Design review of an antibody Fv against a Pseudomonas DUF2789 protein

The target is a DUF2789 domain-containing protein from an unclassified Pseudomonas, and the sequence used may be one domain of it.

Target sequence: MDAPIHPFSEIFQQLGLNDDPVEIDRWLTTHGPLDNDVKLVDAPFWTDAQRAFLKENYIADSDWIVMIDQLNVALHEHKD

The site is mostly helical. It takes in the target's Phe8, the stretch from Pro21 to Leu28 and the face from Ile65 to His76, with loop residues such as Ile5, Pro7, Ala60 and Glu77 around them. The binder is an Fv with a heavy chain (HC) and a light chain (LC), each numbered sequentially.

Starting design: VH: EVKLLESGPGLVAPSESLSITCTISGFSLKNFVISWIRQPPGKGLEWLGVITSKGYKLFNSLFKSRLSITRDNSKSQVFLEMDSLQTDDTAMYYCAKQDGFYTLEYWGQGTSVTVSS VL: EIVMTQSPKFMSTSIGDRVNITCKATQNIKTVLTWYQQKPGQSPQALIFLASRRETGVPARFTGSGSGTDFTLTINNVKSEDLADYFCLQMYGVEYTFGSGTKLEIK

Backbone model:
């Protein structure tokens, strides 16, 4: 009934990335952590299409906003 | 090193509102994702909702109409508000920091809320 | 909503025993399942994430297995400090759901 809410795996599908949870964890470990001053959309590893998707949907009324902001946090987390 | 601490009213009358503050310390991070969870006495855990670093939210659909979650990043605080309390809202209330997409890693000690006349 | 059915509800065991606690999901959650331990008077602590990965500092006698809809937490060589409630959590869906819990008592 509610507005479309996308689980985290669907954002990886939209970005054309492996959406298996183990592979997602590996991807985040490989590409993160981003420096605190690097915005999500400005990370160097996005393709033009991926960056466009993120730019288009990193806005308050996007169906993806909650998961994109969580992706932003996950890519900025420092793991030991 | 990471610590979360809930602070709430303890006792609330039926039909009144609940307000709980989660204060976070020991993080070197500017961003954090926080979930709220409750546990009625002798019962299991119920996830209430999540707030992202920029303040976007998802709520458990069973509680959505009564919940508000907000944050003040400058104070490292997250706030839970719940309206129209009933006696079955009596529970221990927790905040927890999400790690990646997979787990709630760091939990506060919880704050007890009793709803009674 | 993804419902997590956890069993058994209660278990009484002896030191040194092996215990199995299960969670079953109403739909495929891949491996996005965390096992929690909640000792009396304490908040939950994560033991295992992504179904089988042990958190730092968790003894090797705790193991997790399963994927899809069926998951098991195994406690080998139960010790007195394992007296606790145990919960699973799925975070694959949009809304997160906990299992109903298992109370483990030590004789």

The structures and binding effects described here, however plausible, are computed predictions and not measurements. Each variant is made from the working design, the best so far, and compared with it.

The first variant is HC V33W+Y56E+F101I. HC Val33 rests against target Gln70 and Val73, HC Tyr56 covers target Ala60, Ile65, Val66 and Asp69, and HC Phe101 meets target Phe8, Leu28, Gln70 and Leu71. With these edits, predicted binding appears greatly diminished. HC Ile101 keeps most of its partners, but HC Glu56 retains only Val66, and HC Trp33 hydrogen-bonds to Asp69 while HC Thr52 loses its hold there. Crowding and an acid near Asp69 are both plausible causes.

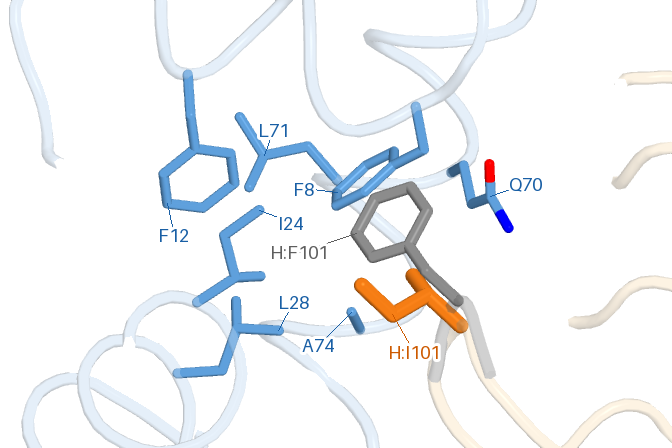
HC F101I near target Phe8, Leu28 and Gln70, with the old side chain gray, the new one orange and target residues blue. Only one of the repeated predictions is pictured each time, with dashes for its possible hydrogen bonds; the text goes by what most predictions agree on, which may be fewer bonds.

HC Y56M+F101M replaces the same two aromatic rings with methionine. Versus the working design, this variant is predicted to bind much more weakly. HC Met56 reaches only target Ile65 and Val66, HC Met101 trades target Leu28 and Leu71 for Ala74, and HC Tyr102 loses target Asp25. Flexible chains may fill these surfaces less well than the rings do.

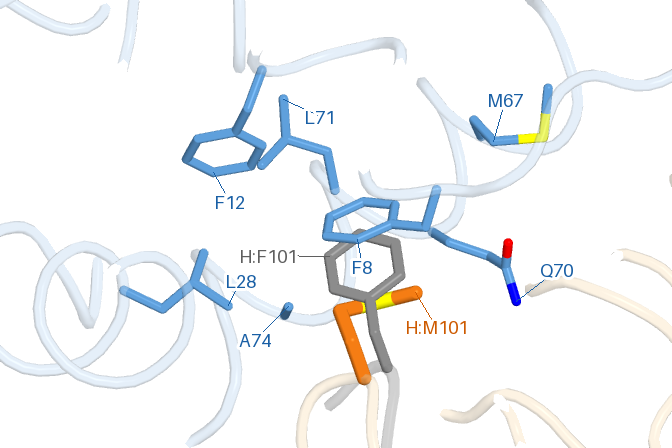
HC F101M among target Phe8, Leu28, Gln70 and Ala74.

The next change is HC Y56K+G100L, which alters the tyrosine over target Val66 and a glycine whose backbone hydrogen-bonds to target Glu77. The predicted outcome is a large decline. The variant cannot be placed reliably on the target, so its contacts are unknown. Losing the ring or adding bulk where glycine sits close to the target could each be responsible.

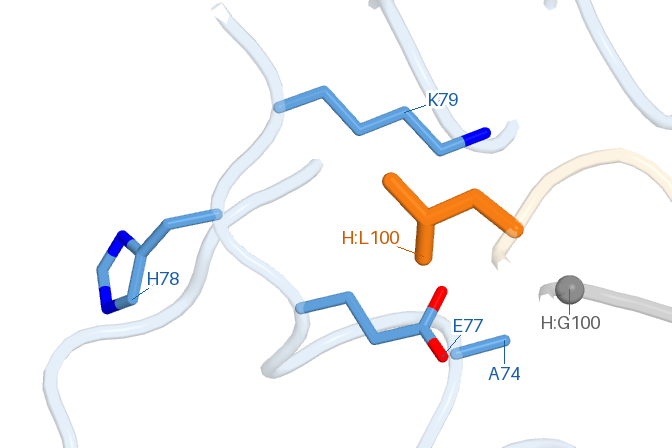
HC G100L near target Ala74 and Glu77, with the variant laid onto the earlier design's pose.

HC Y56L + LC Y96G pairs another replacement of HC Tyr56 with removal of a CDR-L3 ring that only grazes target Gln70. In their presence, modelled binding appears sharply reduced, and no dependable pose emerges. Leucine may be too small for the patch under HC Tyr56, although glycine could also loosen the LC loop.

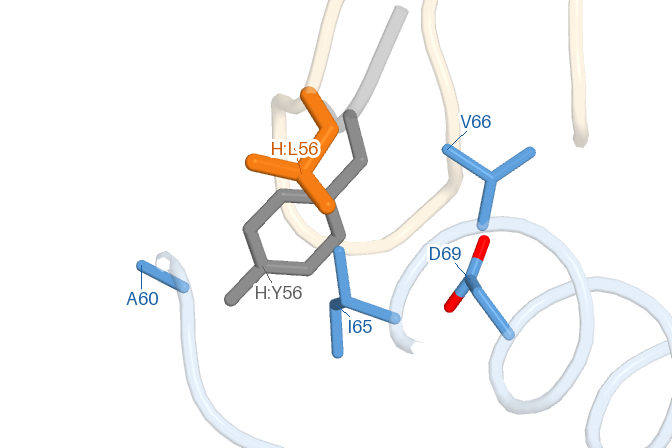
HC Y56L beside target Ala60, Ile65, Val66 and Asp69.

HC T52P+S53M alters two CDR-H2 residues that hydrogen-bond to target Asp69, with the threonine also touching target Val66. Against the working design, the variant is expected to bind far more weakly. Its position on the target is uncertain. Both hydroxyls are gone and proline constrains the backbone, which probably dismantles the polar setting for the aspartate.

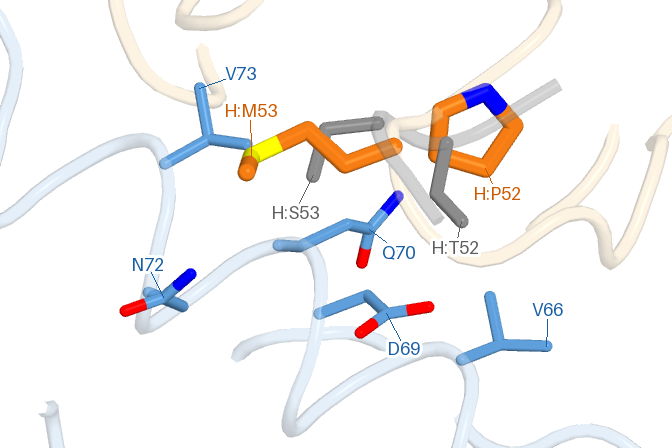
HC T52P+S53M near target Val66, Asp69 and Gln70.

HC T52L changes only the threonine that lies against target Val66 and bonds to Asp69. The computed result is a steep decline. HC Leu52 touches target Val66, Asp69 and Gln70 but cannot supply the hydrogen bond, and both HC Gln98 and HC Phe101 lose Gln70. This single edit suggests that the position needs a small polar side chain more than extra hydrophobic surface.

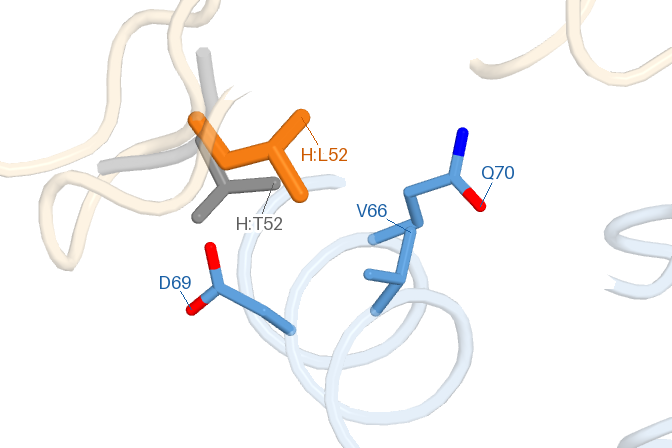
HC T52L against target Val66, Asp69 and Gln70.

HC Q98Y replaces a CDR-H3 glutamine that hydrogen-bonds to target Gln70. With this edit, predicted binding appears much diminished, and the model finds no convincing placement. A rigid ring is likely too bulky here, or unable to reproduce the amide's bonding geometry.

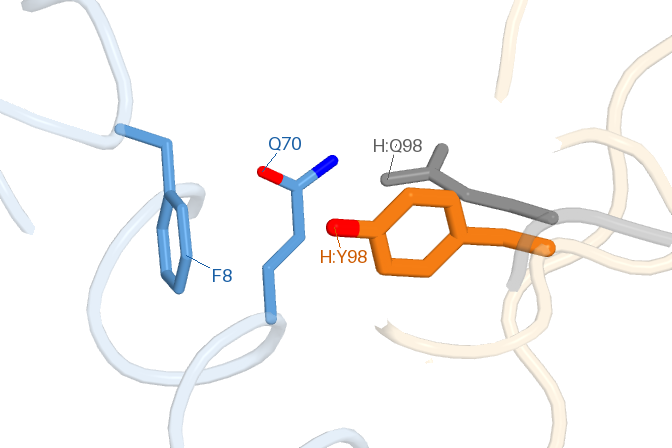
HC Q98Y near target Phe8 and Gln70.

In HC L29F+K54R+F101L, HC Leu29 has no steady target contact, HC Lys54 meets target Tyr58 and Asp69, and HC Phe101 lies between target Phe8 and Gln70. The variant is predicted to bind more weakly than the working design. HC Phe29 stays off the target, HC Arg54 preserves the lysine's contacts, and HC Leu101 exchanges target Leu71 for Ala74. Neighboring HC Tyr102 loses target Phe8 and Asp25, so a shift in CDR-H3 may contribute.

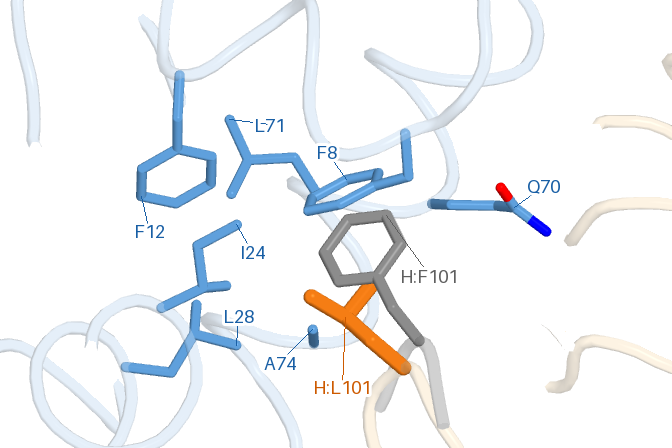
HC F101L among target Phe8, Leu28, Leu71 and Ala74.

The change HC V33I + LC V94T affects two valines, the first on target Gln70 and Val73 and the second along target Ile5, His6 and Pro7. The outcome is a predicted decline. LC Thr94 keeps only Ile5. HC Ile33 retains its partners, but HC Gln98 loses its bond to Gln70. A more polar side chain may suit the target's N-terminal loop poorly, and the larger isoleucine may disturb its neighbors.

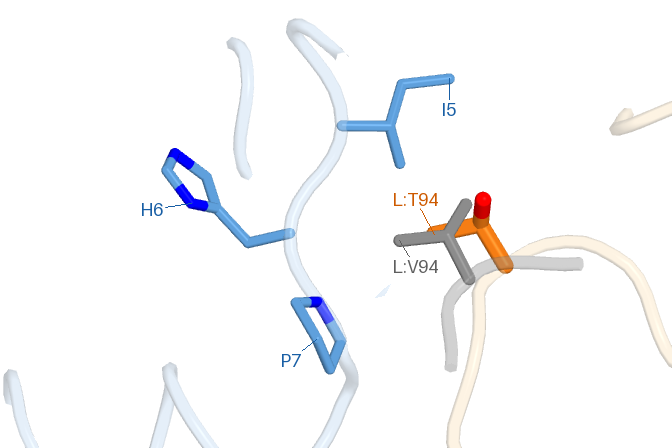
LC V94T beside target Ile5, His6 and Pro7.

HC Y102V + LC V32D edits a tyrosine that touches target Phe8, Ile24 and Asp25 and a valine that touches target Phe8 and Pro21. In their presence, computed binding appears greatly weakened. The Fv adopts a different pose, with HC Val102 off the target and LC Asp32 forming a salt bridge to target Lys39. Removing a ring and adding charge probably spoils the fit to the original, largely hydrophobic patch.

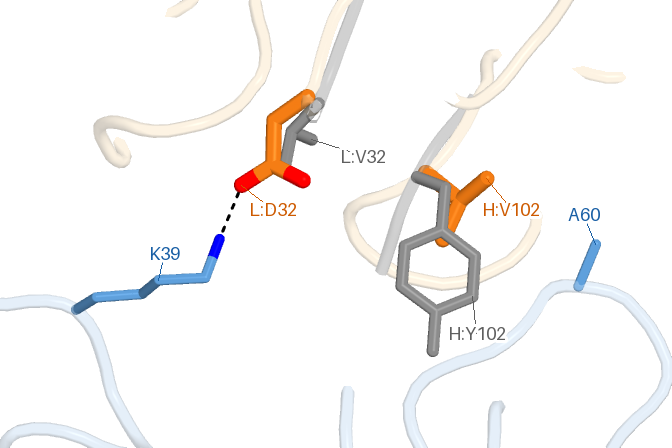
HC Y102V + LC V32D with target Lys39 and Ala60, the old binder laid onto the new pose.

HC E105K reverses the charge of a CDR-H3 residue with no steady target contact. The variant is predicted to bind more tightly and becomes the working design. HC Lys105 makes no steady contact either, and HC Tyr102 and LC Val32 both lose target Phe8, so contacts do not explain the gain. The target is acidic overall, which makes a longer-range electrostatic benefit plausible.

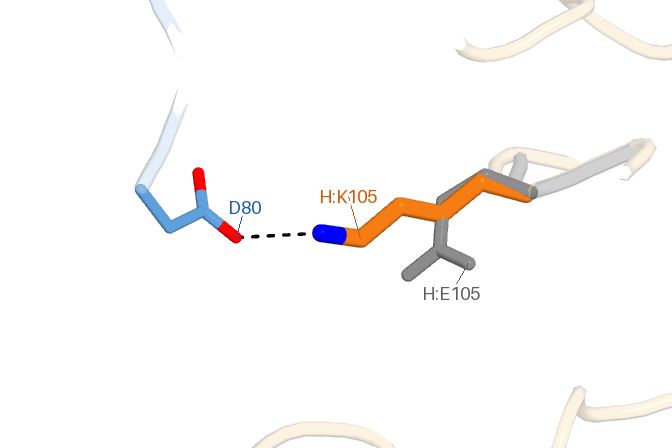
HC E105K with target Asp80.

Next comes HC Y56F+F101I. HC Tyr56 still covers its patch, while HC Phe101 now lies against target Phe8, Pro21, Ile24, Asp25 and Leu28. The predicted outcome is an improvement, and both edits are carried forward. HC Phe56 keeps all the tyrosine's partners, suggesting that the ring matters more than the hydroxyl. HC Ile101 sits against target Phe8, Gln70 and Ala74, and HC Tyr102 and LC Tyr92 gain target Pro21. Neither edit is isolated, but F101I now seems an unlikely main cause of the first variant's decline.

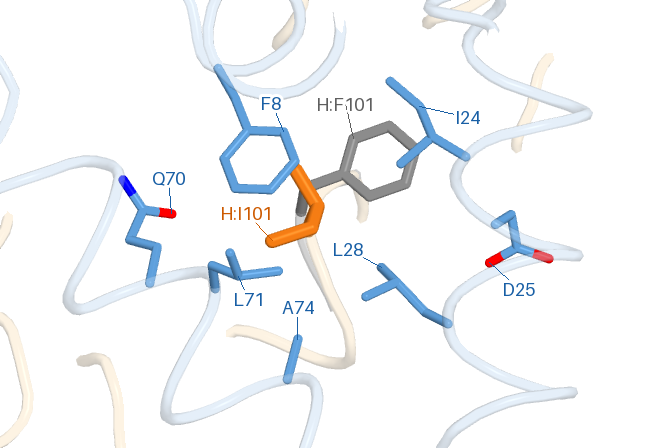
HC F101I among target Phe8, Leu28, Gln70 and Ala74.

LC Y96N replaces the tyrosine at the fringe of target Gln70. With this edit, predicted binding appears essentially unaffected, and the working design stays as it is. LC Asn96 has no steady target contact. The ring seems dispensable, which casts more suspicion on HC Y56L in the earlier pairing, though glycine need not behave like asparagine.

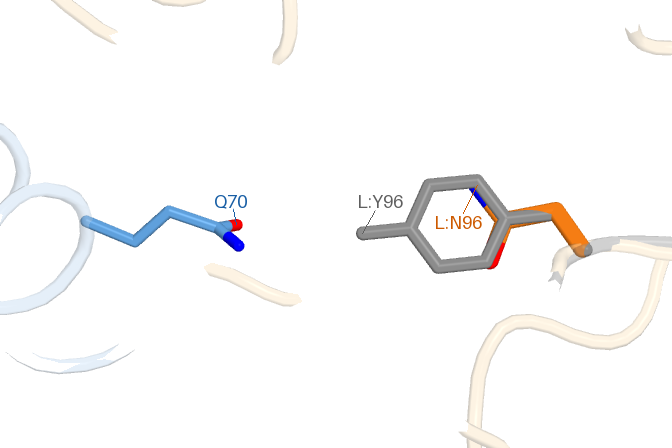
LC Y96N near target Gln70.

LC L50I+Y92L alters a leucine against target Asp25 and a tyrosine against target Pro21. Relative to the working design, the variant is expected to bind more weakly. LC Ile50 keeps Asp25, whereas LC Leu92 leaves Pro21 and only brushes target Pro7 and Ser9. Aromatic rings pair well with proline, so the lost ring is the likelier cause.

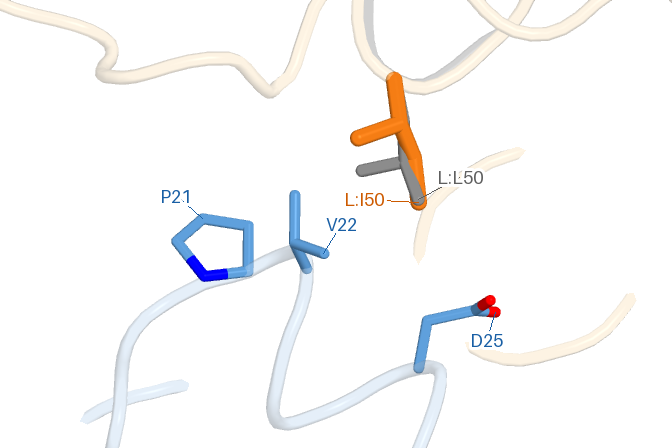
LC L50I near target Pro21, Val22 and Asp25.

The change HC F56I + LC K30R replaces the ring spanning target Ala60 to Asp69 and a lysine touching target Pro21. The modelled outcome is a decline. LC Arg30 keeps Pro21 and adds a salt bridge and a backbone hydrogen bond to target Asp19. However, HC Ile56 loses Ala60 and Asp69, and LC Tyr92 loses Pro21. The new polar contacts apparently do not make up for the reduced coverage.

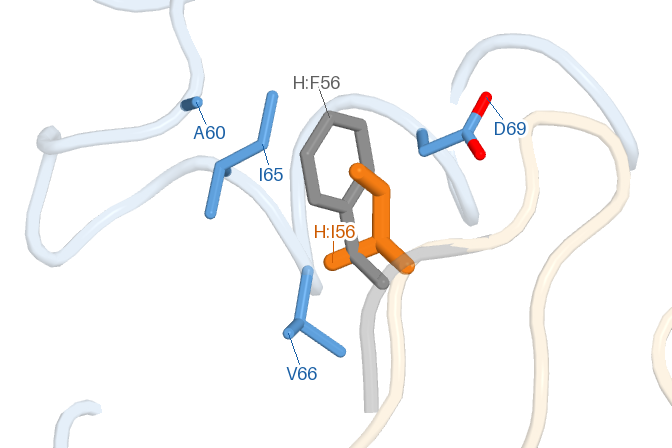
HC F56I beside target Ala60, Ile65, Val66 and Asp69.

HC F56Y+D99R + LC V32A edits the same ring, an aspartate that sits near target Glu77 while forming a salt bridge with target Lys79, and a valine on target Pro21. In their presence, predicted binding appears enhanced, and all three enter the working design. HC Tyr56 and LC Ala32 keep their predecessors' contacts, while HC Arg99 gives up Lys79 and only skims Glu77. Elsewhere, HC Asn31 gains target His76 and HC Ile101 gains target Leu28, though HC Ser53 loses its backbone bond to target Asp69. Relief of repulsion with Glu77 is a plausible reason, but the edits cannot be separated.

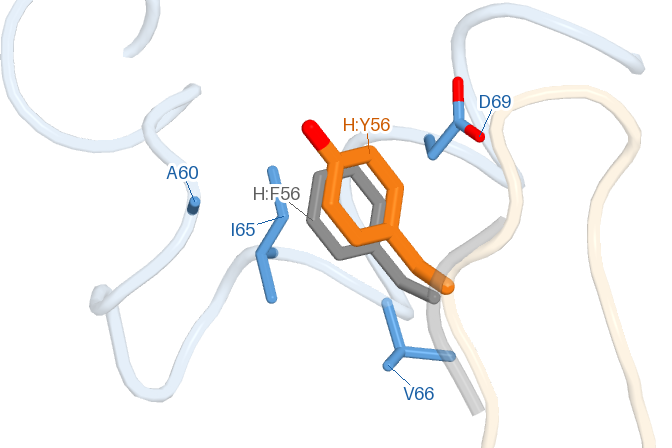
HC F56Y over target Ala60, Ile65, Val66 and Asp69.

HC Y102I replaces the tyrosine now resting on target Pro21 and Ile24. The variant is predicted to bind more weakly than the working design and is not kept. HC Ile102 loses both partners and makes only slight contact with target Asp25, while HC Ile101 loses target Leu28. Like valine earlier, isoleucine probably lacks the reach and flat face this surface needs.

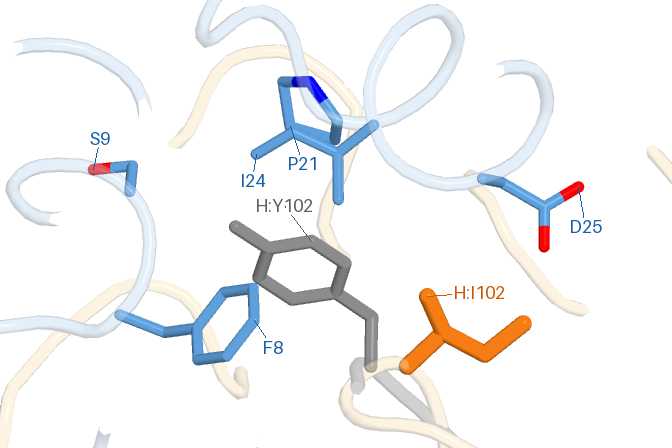
HC Y102I near target Pro21, Ile24 and Asp25.

The best design overall therefore carries HC D99R+F101I+E105K + LC V32A, with HC position 56 back at tyrosine. It is predicted to bind far better than the starting design, and its interface is modelled with confidence.

Final design: VH: EVKLLESGPGLVAPSESLSITCTISGFSLKNFVISWIRQPPGKGLEWLGVITSKGYKLFNSLFKSRLSITRDNSKSQVFLEMDSLQTDDTAMYYCAKQRGIYTLKYWGQGTSVTVSS VL: EIVMTQSPKFMSTSIGDRVNITCKATQNIKTALTWYQQKPGQSPQALIFLASRRETGVPARFTGSGSGTDFTLTINNVKSEDLADYFCLQMYGVEYTFGSGTKLEIK

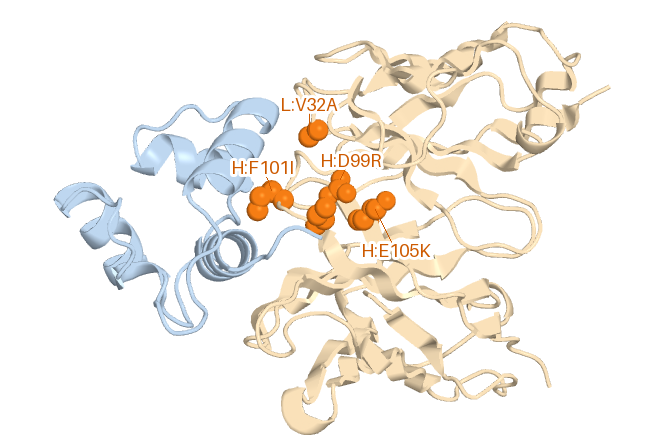
The whole final complex, with the target pale blue, the binder pale orange and side chains that differ from the start as orange spheres.

For this target, the predictions favor tyrosine or phenylalanine at HC 56, covering target Ala60, Ile65, Val66 and Asp69. Every variant with a nonaromatic residue there fares worse, although each also carries other edits. They favor small, polar HC Thr52 at target Asp69, HC Gln98 at target Gln70, and the backbone of HC Gly100 at target Glu77. HC 101 takes a hydrophobic side chain against target Phe8 and Leu28, and isoleucine can serve. Around target Pro21 and Ile24, the preference is for the rings of HC Tyr102 and LC Tyr92, with a small nonpolar residue at LC 32. Valines at HC 33 and LC 94 suit target Val73 and the N-terminal loop, respectively.

The predictions also favor a more positive CDR-H3, most clearly through HC Lys105, alongside the retained salt bridges from HC Lys97 to target Glu77 and LC Arg53 to target Asp25. They argue against added bulk at HC 52 and 98 and, less directly, at HC 33 and 100. Acidic residues on the hydrophobic patches are also best avoided, as is giving up the ring at HC 56 or 102 for a new salt bridge elsewhere.